Mutating a nanobody against D-ribose pyranase

The target is D-ribose pyranase from Bacillus licheniformis.

Target sequence: MKKHGILNSHIAKLLADLGHTDTIVIADAGLPVPPGVPKIDLALTLGTPGFREVTKLIADEMVVEKVTAAQEIESVNPGQAAFLKAEFSNQKIDYIPHEAFKKATSQAKAVIRTGEATPYANCILHAGVIF

Starting nanobody, numbered sequentially along the chain: EVKLVESGGGLVQPGGSLRLSCAASGFTFIFAQMAWYRQTPGKQRDLVADIDINGKPYYGDSVKGRFTISRDNTKNTVYLQMNSLKPEDTAVYYCTANSFIRYDSYKPWASWGQGTQVTVSS

Modelled complex:
Amino acid sequence: MKKHGILNSHIAKLLADLGHTDTIVIADAGLPVPPGVPKIDLALTLGTPGFREVTKLIADEMVVEKVTAAQEIESVNPGQAAFLKAEFSNQKIDYIPHEAFKKATSQAKAVIRTGEATPYANCILHAGVIF
Amino acid sequence: EVKLVESGGGLVQPGGSLRLSCAASGFTFIFAQMAWYRQTPGKQRDLVADIDINGKPYYGDSVKGRFTISRDNTKNTVYLQMNSLKPEDTAVYYCTANSFIRYDSYKPWASWGQGTQVTVSS
């Protein structure tokens, strides 16, 4: 058994396989997943697991160079917007319209679906490198 | 119509306590995240605390350990217990709600109460 780190084997493999500029999506329960994009479905029930806890775990295990979120998050879900700013204080956060956000998810290596029940609680994490 | 009515604000000495309440109506309370924000004149509203549909709280760094958010789904009410109050906590406190769902419709929404003044002064 692993001593620490992400235990979910599908997520661990995903993160290990990321190349520079690859993207992954951490999604609320309602975000549509485009055809052909793998879904890693963590949703157990509505609200569980939450967006914040999943995002913190991924951020601790992934080199993130940029974050993209829907611009609507700032007005409709300012608590989750504040969370993203705090968690990714050293990275640029690009805000785009939610319709453009949904189109951008078609390029992701996977969508990690949470049980998050609040609106626009989604982010695209852009993979960086340590070198 | 979404209604959020704050109460419990007032004047208190440093080190004192207050309990804010927010009575909610016009939406399905159990499907909404509830929150408290605060604003001082000339500044943006800051997140104080929020609480999700499962009762899991989240706190801003400046209030963590001193404030406690809770919800009562049977009374459609959210609370903020404020302990060890400091002059820096002086602000207008706003109750907020947001959700995917308003009644039976999948439409993202957010709403804000009118605010209640909290003043921490000797």

Every structure and binding outcome here is a prediction, with no measured affinity behind it.

Step 1. N98V+F100M is predicted to be strongly beneficial. In the binder's CDR3, Asn98 hydrogen-bonds to the backbone of target Val76, whereas Val98 packs against Val76 and Pro119. Met100 covers the same target residues as Phe100: Asp28, Ala117, Thr118 and Pro119. A better nonpolar fit may outweigh the lost hydrogen bonds, which include one from binder Gln33 to target Asn77. This design becomes the current lead.

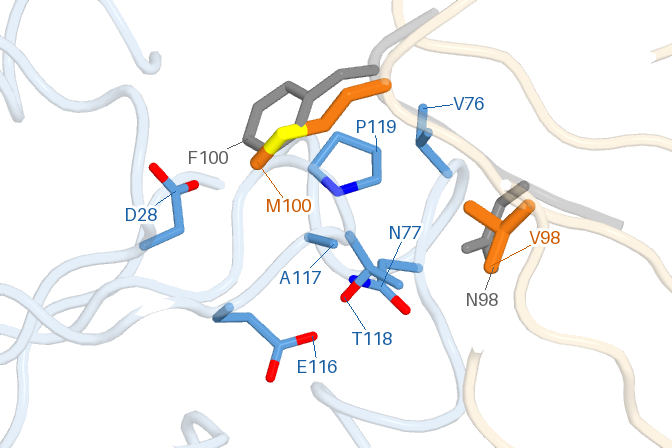
N98V+F100M near target Val76 and Pro119, with old side chains gray, new ones orange and target residues blue. Only one of the repeated predictions is pictured each time, with dashes for its possible hydrogen bonds; some don't hold up in repeat predictions, and the text doesn't count them.

Step 2. V98I+M100F+Y103D+W109F is expected to give a weaker binder than the current lead. Ile98 touches target Thr118 instead of Val76, Phe100 keeps the methionine's partners, and Asp103 and Phe109 make no lasting contact. Binder Lys56 loses its salt bridge to target Glu53, and binder Tyr58 leaves target Phe83, so the cost may lie away from the mutations.

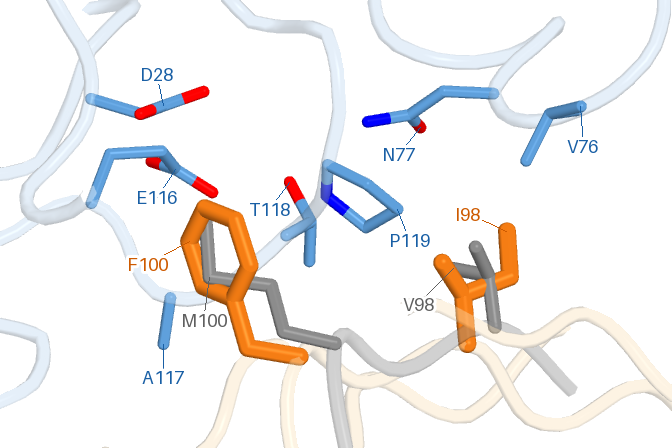
V98I+M100F beside target Val76, Thr118 and Pro119.

Step 3. D50Q+K56H+V98F+M100N is predicted to be highly deleterious. No reliable complex emerges, so only the old contacts offer clues. In CDR2, Asp50 and Lys56 form salt bridges with Arg52 and Glu53 on a target helix, which glutamine and a mostly uncharged histidine are unlikely to replace. A bulky Phe98 and a polar Asn100 could also disrupt CDR3 packing.

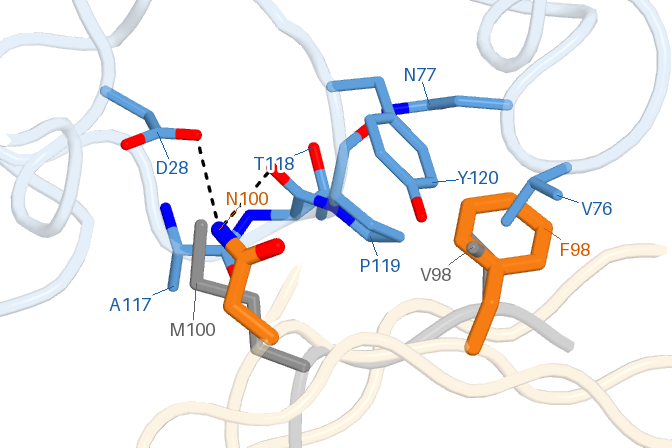
V98F+M100N with target Asp28, Val76 and Pro119.

Step 4. With S99G+R102I+Y106F+A110Y, the nanobody is expected to be a stronger binder. Two previously unengaged CDR3 positions join the interface: Ile102 meets target Leu46, and Phe106 lies against target Ala29 and Gly30. Tyr110 offers target Val76 a larger surface than alanine does, while Gly99 only grazes the target, like the serine before it. Wider burial of nonpolar loop residues plausibly explains the gain, and all four mutations enter the current lead.

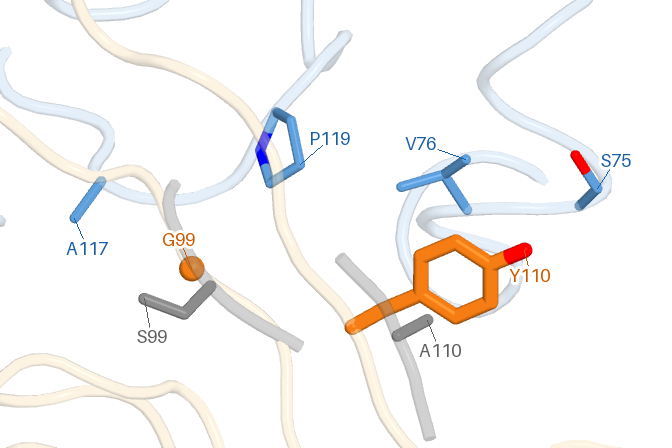
S99G+A110Y near target Val76, Ala117 and Pro119.

Step 5. A much weaker binder is expected from Q33T+M100F+I102F+Y110K. Thr33 and Phe102 preserve contact with target Thr118 and Leu46, respectively, but Phe100 misses target Asp28. Lys110 gains a hydrogen bond to the backbone of target Ser75 while bringing a charge beside nonpolar Val76. That exchange may be costly, though the contacts hardly explain so large a drop.

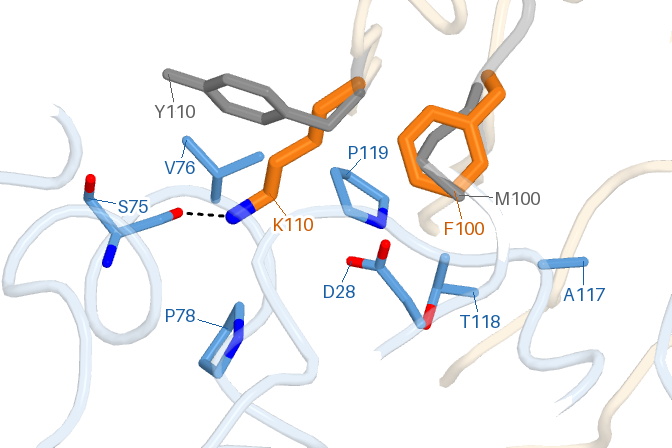
M100F+Y110K alongside target Asp28, Ser75 and Val76.

Step 6. Q33D+M100F is predicted to be severely deleterious. In the current lead, Gln33 of CDR1 and Met100 both rest on target Thr118; the mutant cannot be placed with confidence. Since Phe100 fits this site in other designs, suspicion falls on Asp33, whose charge may be expensive to bury.

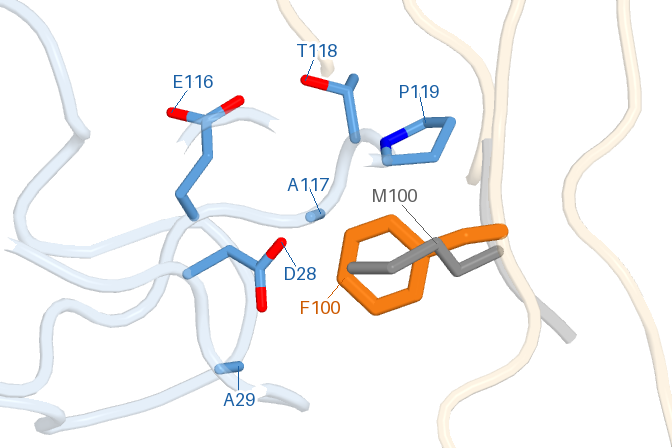
M100F with target Asp28, Ala117, Thr118 and Pro119.

Step 7. For Q33D+D52T+I102F+Y110K, the prediction is a far weaker binder. Binder positions 33, 102 and 110 previously touch target Thr118, Leu46 and Val76, respectively, while binder Asp52 has no stable partner. The new contacts are unknown because the modelled complex is uncertain. Asp33 is the only mutation shared with step 6, which adds to the suspicion without proving it.

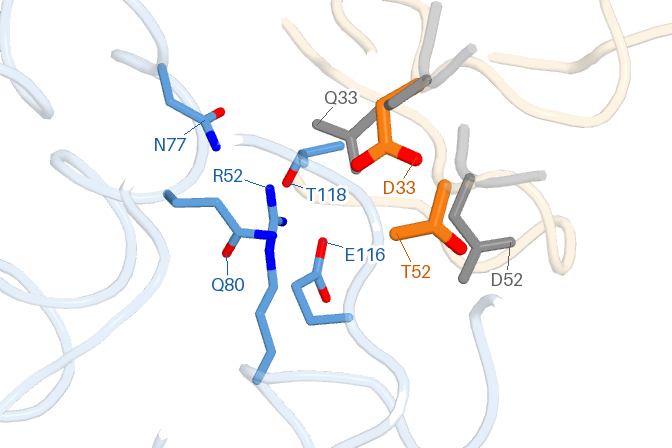
Q33D+D52T with target Arg52, Glu116 and Thr118.

Step 8. I30R+Q33T is predicted to be deleterious. Binder position 30 stays out of contact, and the shorter Thr33 only brushes target Thr118. Met100 gains a backbone hydrogen bond with target Ala117, but the binder's Leu47, Tyr58 and Ile102 come away from target Gly79, Phe83 and Leu46. This scattered loss of packing may account for the decline.

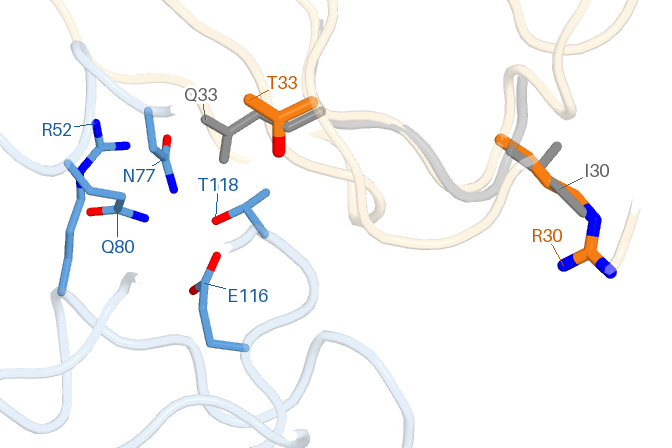
I30R+Q33T, shown with target Asn77 and Thr118.

Step 9. The predicted effect of Q33T+V98I+M100F is neutral. Thr33 and Phe100 keep their predecessors' partners, and the larger Ile98 adds target Asn77 to Val76, Thr118 and Pro119. The site seems to have room for these side chains without rewarding them, so the current lead stands.

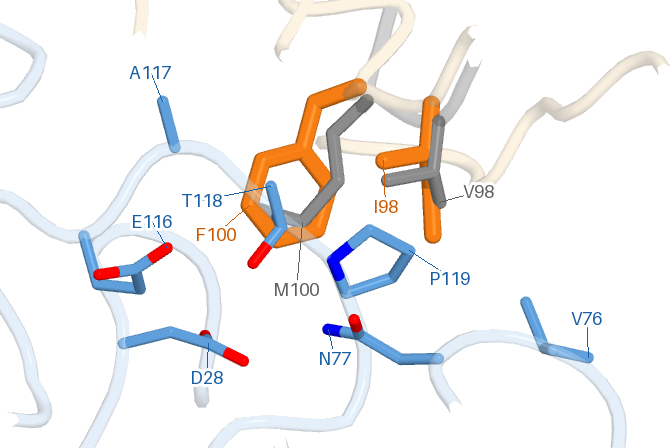
V98I+M100F among target Val76, Asn77, Thr118 and Pro119.

Step 10. Q33T+Y103D+S105G is predicted to be beneficial. Thr33 sits against target Thr118 as glutamine does, and CDR3 positions 103 and 105 have no persistent contact before or after. The contacts therefore do not explain the gain, although loop flexibility or overall charge might contribute. All three mutations are carried into the current lead.

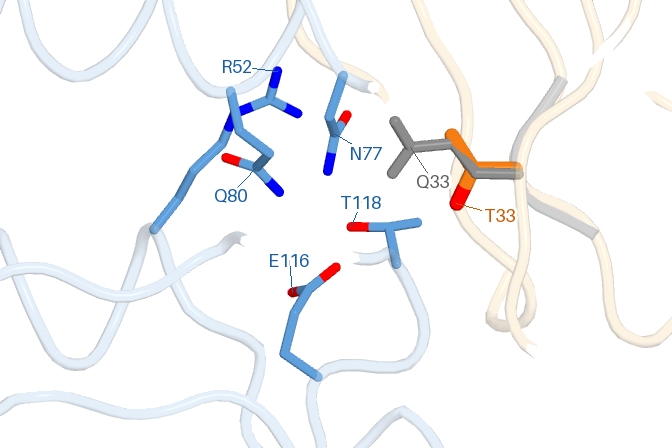
Q33T near target Arg52, Asn77 and Thr118.

Step 11. T33K+I53L is expected to make a much weaker binder. Leu53 retains the isoleucine's contacts with target Leu46 and Gly47. Lys33 gains a hydrogen bond to target Asn77 but places its positive charge close to target Arg52, making repulsion a likely cause. Binder Tyr37 also loses its hydrogen bond to the backbone of target Gly79, and Tyr58 parts from target Phe83.

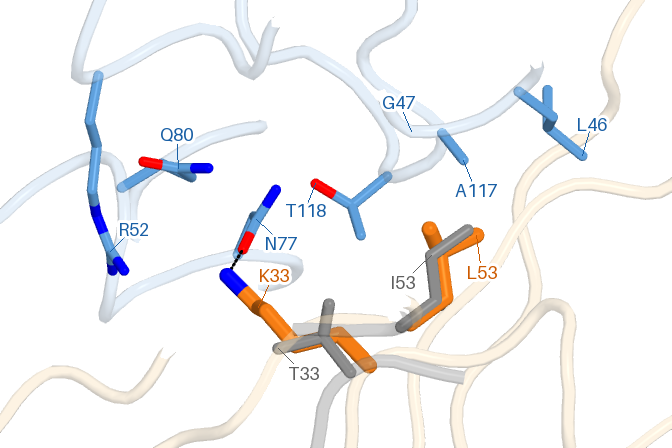
T33K+I53L beside target Leu46, Gly47, Arg52 and Asn77.

Step 12. I30R+F31L+M100F+Y110M leaves predicted binding essentially unchanged. Arg30 finds no partner, and Phe100 occupies the methionine's patch. Leu31 has less hold on target Leu46 than the aromatic ring it replaces, while Met110 reaches target Pro78 as well as Val76. These small differences may cancel, and the mutations are not kept.

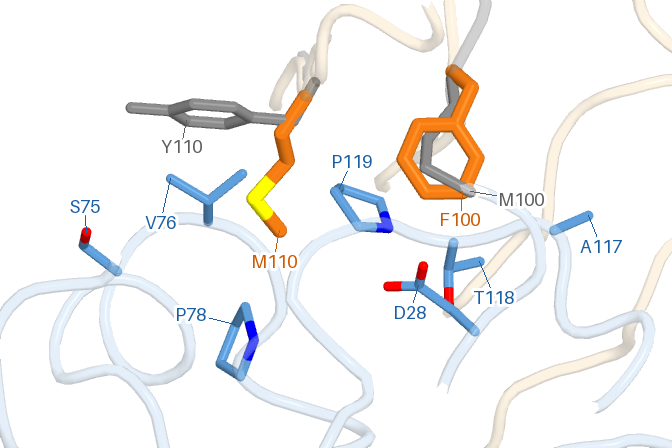
M100F+Y110M near target Val76, Pro78 and Pro119.

Step 13. N54Q+Y58D+G99M+M100T is predicted to be strongly deleterious, and no trustworthy bound arrangement results. In the current lead, Asn54 hydrogen-bonds to target Thr48 and the Gly47 backbone, and Tyr58 lies across target Arg52 and Phe83. Glutamine may overreach those bonds, and aspartate cannot supply an aromatic face. In CDR3, Met99 adds bulk near target Ala117 and Pro119, while Thr100 offers less packing surface. Any of these could contribute.

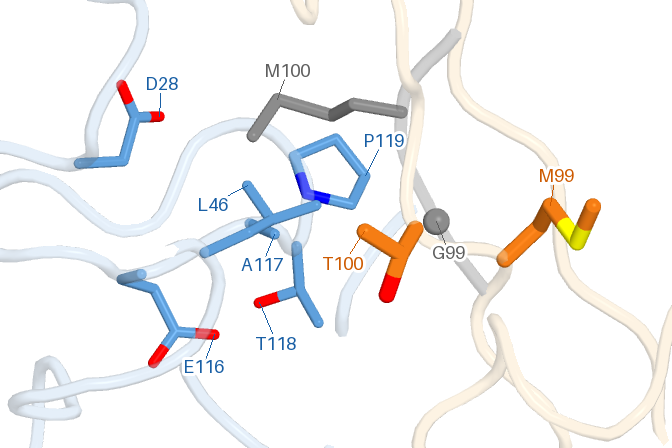
G99M+M100T with target Asp28, Ala117 and Pro119.

Step 14. I30R+V98I+M100F+Y110H is predicted to be neutral. Ile98 extends to target Val76 and Asn77, Phe100 adds target Gly30, His110 stays on target Val76, and Arg30 remains free. Meanwhile binder Tyr58 loses target Phe83. Broader CDR3 contact evidently does not guarantee a gain, and the current lead is retained.

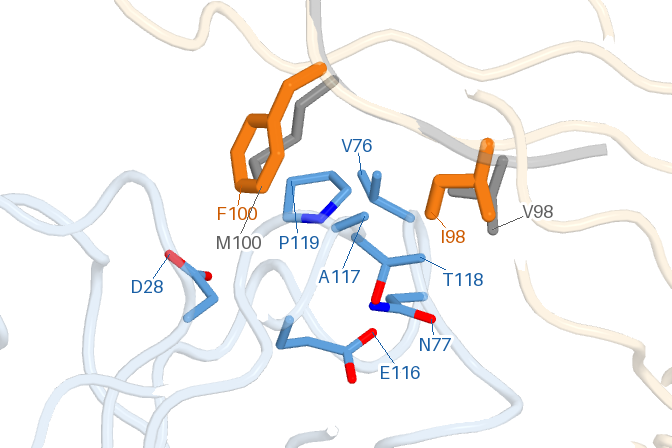
V98I+M100F beside target Asp28, Val76 and Asn77.

Step 15. With N54L+K56R+Y110F, a far weaker binder is expected. Arg56 preserves the salt bridge to target Glu53 and bonds to the Gly47 backbone, and Phe110 covers target Val76 and Pro78. Leu54, however, cannot make the asparagine's hydrogen bonds to target Gly47 and Thr48, and binder Phe31, Thr33 and Ile53 each lose packing. Removal of this polar anchor is the likeliest explanation, though it is not tested alone.

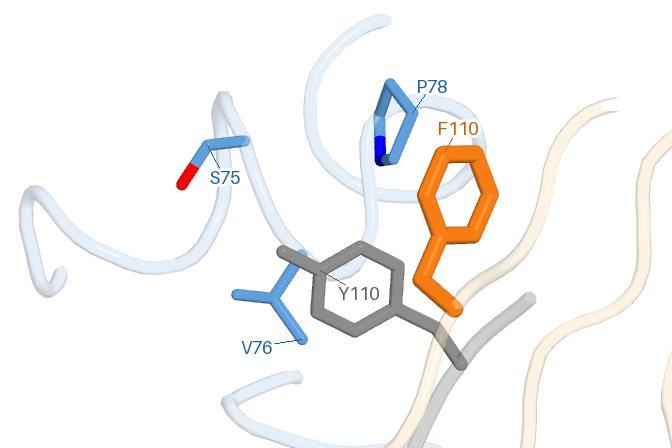
Y110F next to target Ser75, Val76 and Pro78.

Step 16. I101D+D104E+F106W+Y110R is predicted to be deleterious. Binder positions 101 and 104 remain unengaged, Trp106 adds target Leu46, and Arg110 hydrogen-bonds to the backbone of target Val76. Yet binder Phe31 loses Leu46, perhaps displaced by the tryptophan, and the salt bridge from Lys56 to target Glu53 breaks. These losses appear to outweigh the additions.

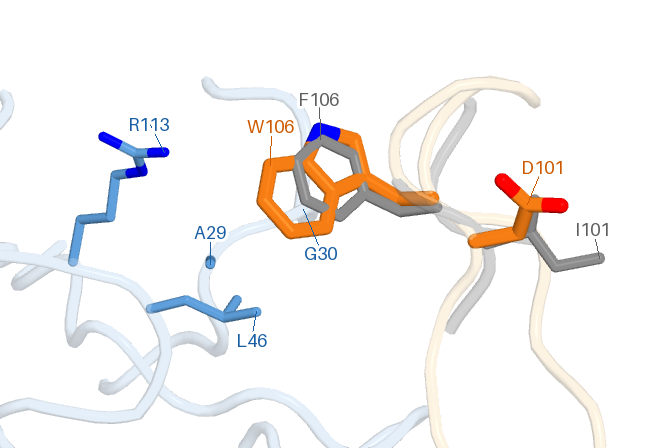
I101D+F106W, shown with target Ala29, Gly30 and Leu46.

The best design is the current lead from step 10, which carries Q33T+N98V+S99G+F100M+R102I+Y103D+S105G+Y106F+A110Y. Its interface is modelled confidently, and it is expected to be a much stronger binder than the starting nanobody.

Final sequence: EVKLVESGGGLVQPGGSLRLSCAASGFTFIFATMAWYRQTPGKQRDLVADIDINGKPYYGDSVKGRFTISRDNTKNTVYLQMNSLKPEDTAVYYCTAVGMIIDDGFKPWYSWGQGTQVTVSS

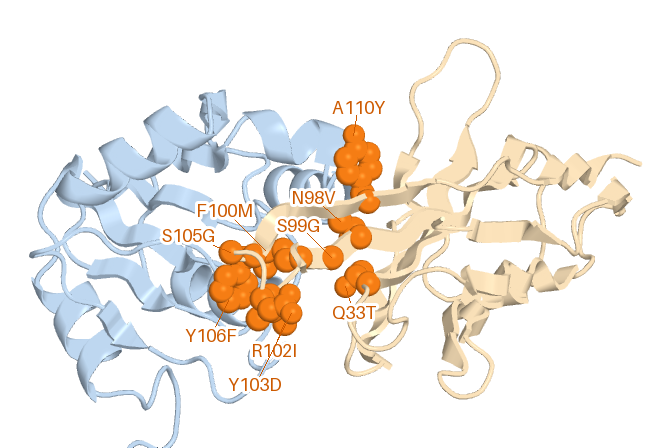
The final complex, with the target pale blue, the binder pale orange and side chains that differ from the start as orange spheres.

Against this target, the predictions favor a largely nonpolar CDR3 face: valine or isoleucine at 98 and methionine or phenylalanine at 100 over target Thr118 and Pro119, Ile102 on target Leu46, and Phe106 on target Ala29 and Gly30. Position 110 suits a sizeable uncharged residue against target Val76. Binder Phe31, Tyr37, Leu47, Ile53, Tyr58 and Pro108 complete the packing.

They also favor keeping the polar anchors of CDR2: acidic Asp50 opposite target Arg52, basic Lys56 opposite target Glu53, and Asn54 bonded to target Gly47 and Thr48. Binder position 33 does best with an uncharged side chain such as threonine. The changes to avoid are either charge at 33, a positive charge at 110, and new contacts that come at the expense of those anchors. Because every step combines mutations, each of these preferences remains an inference.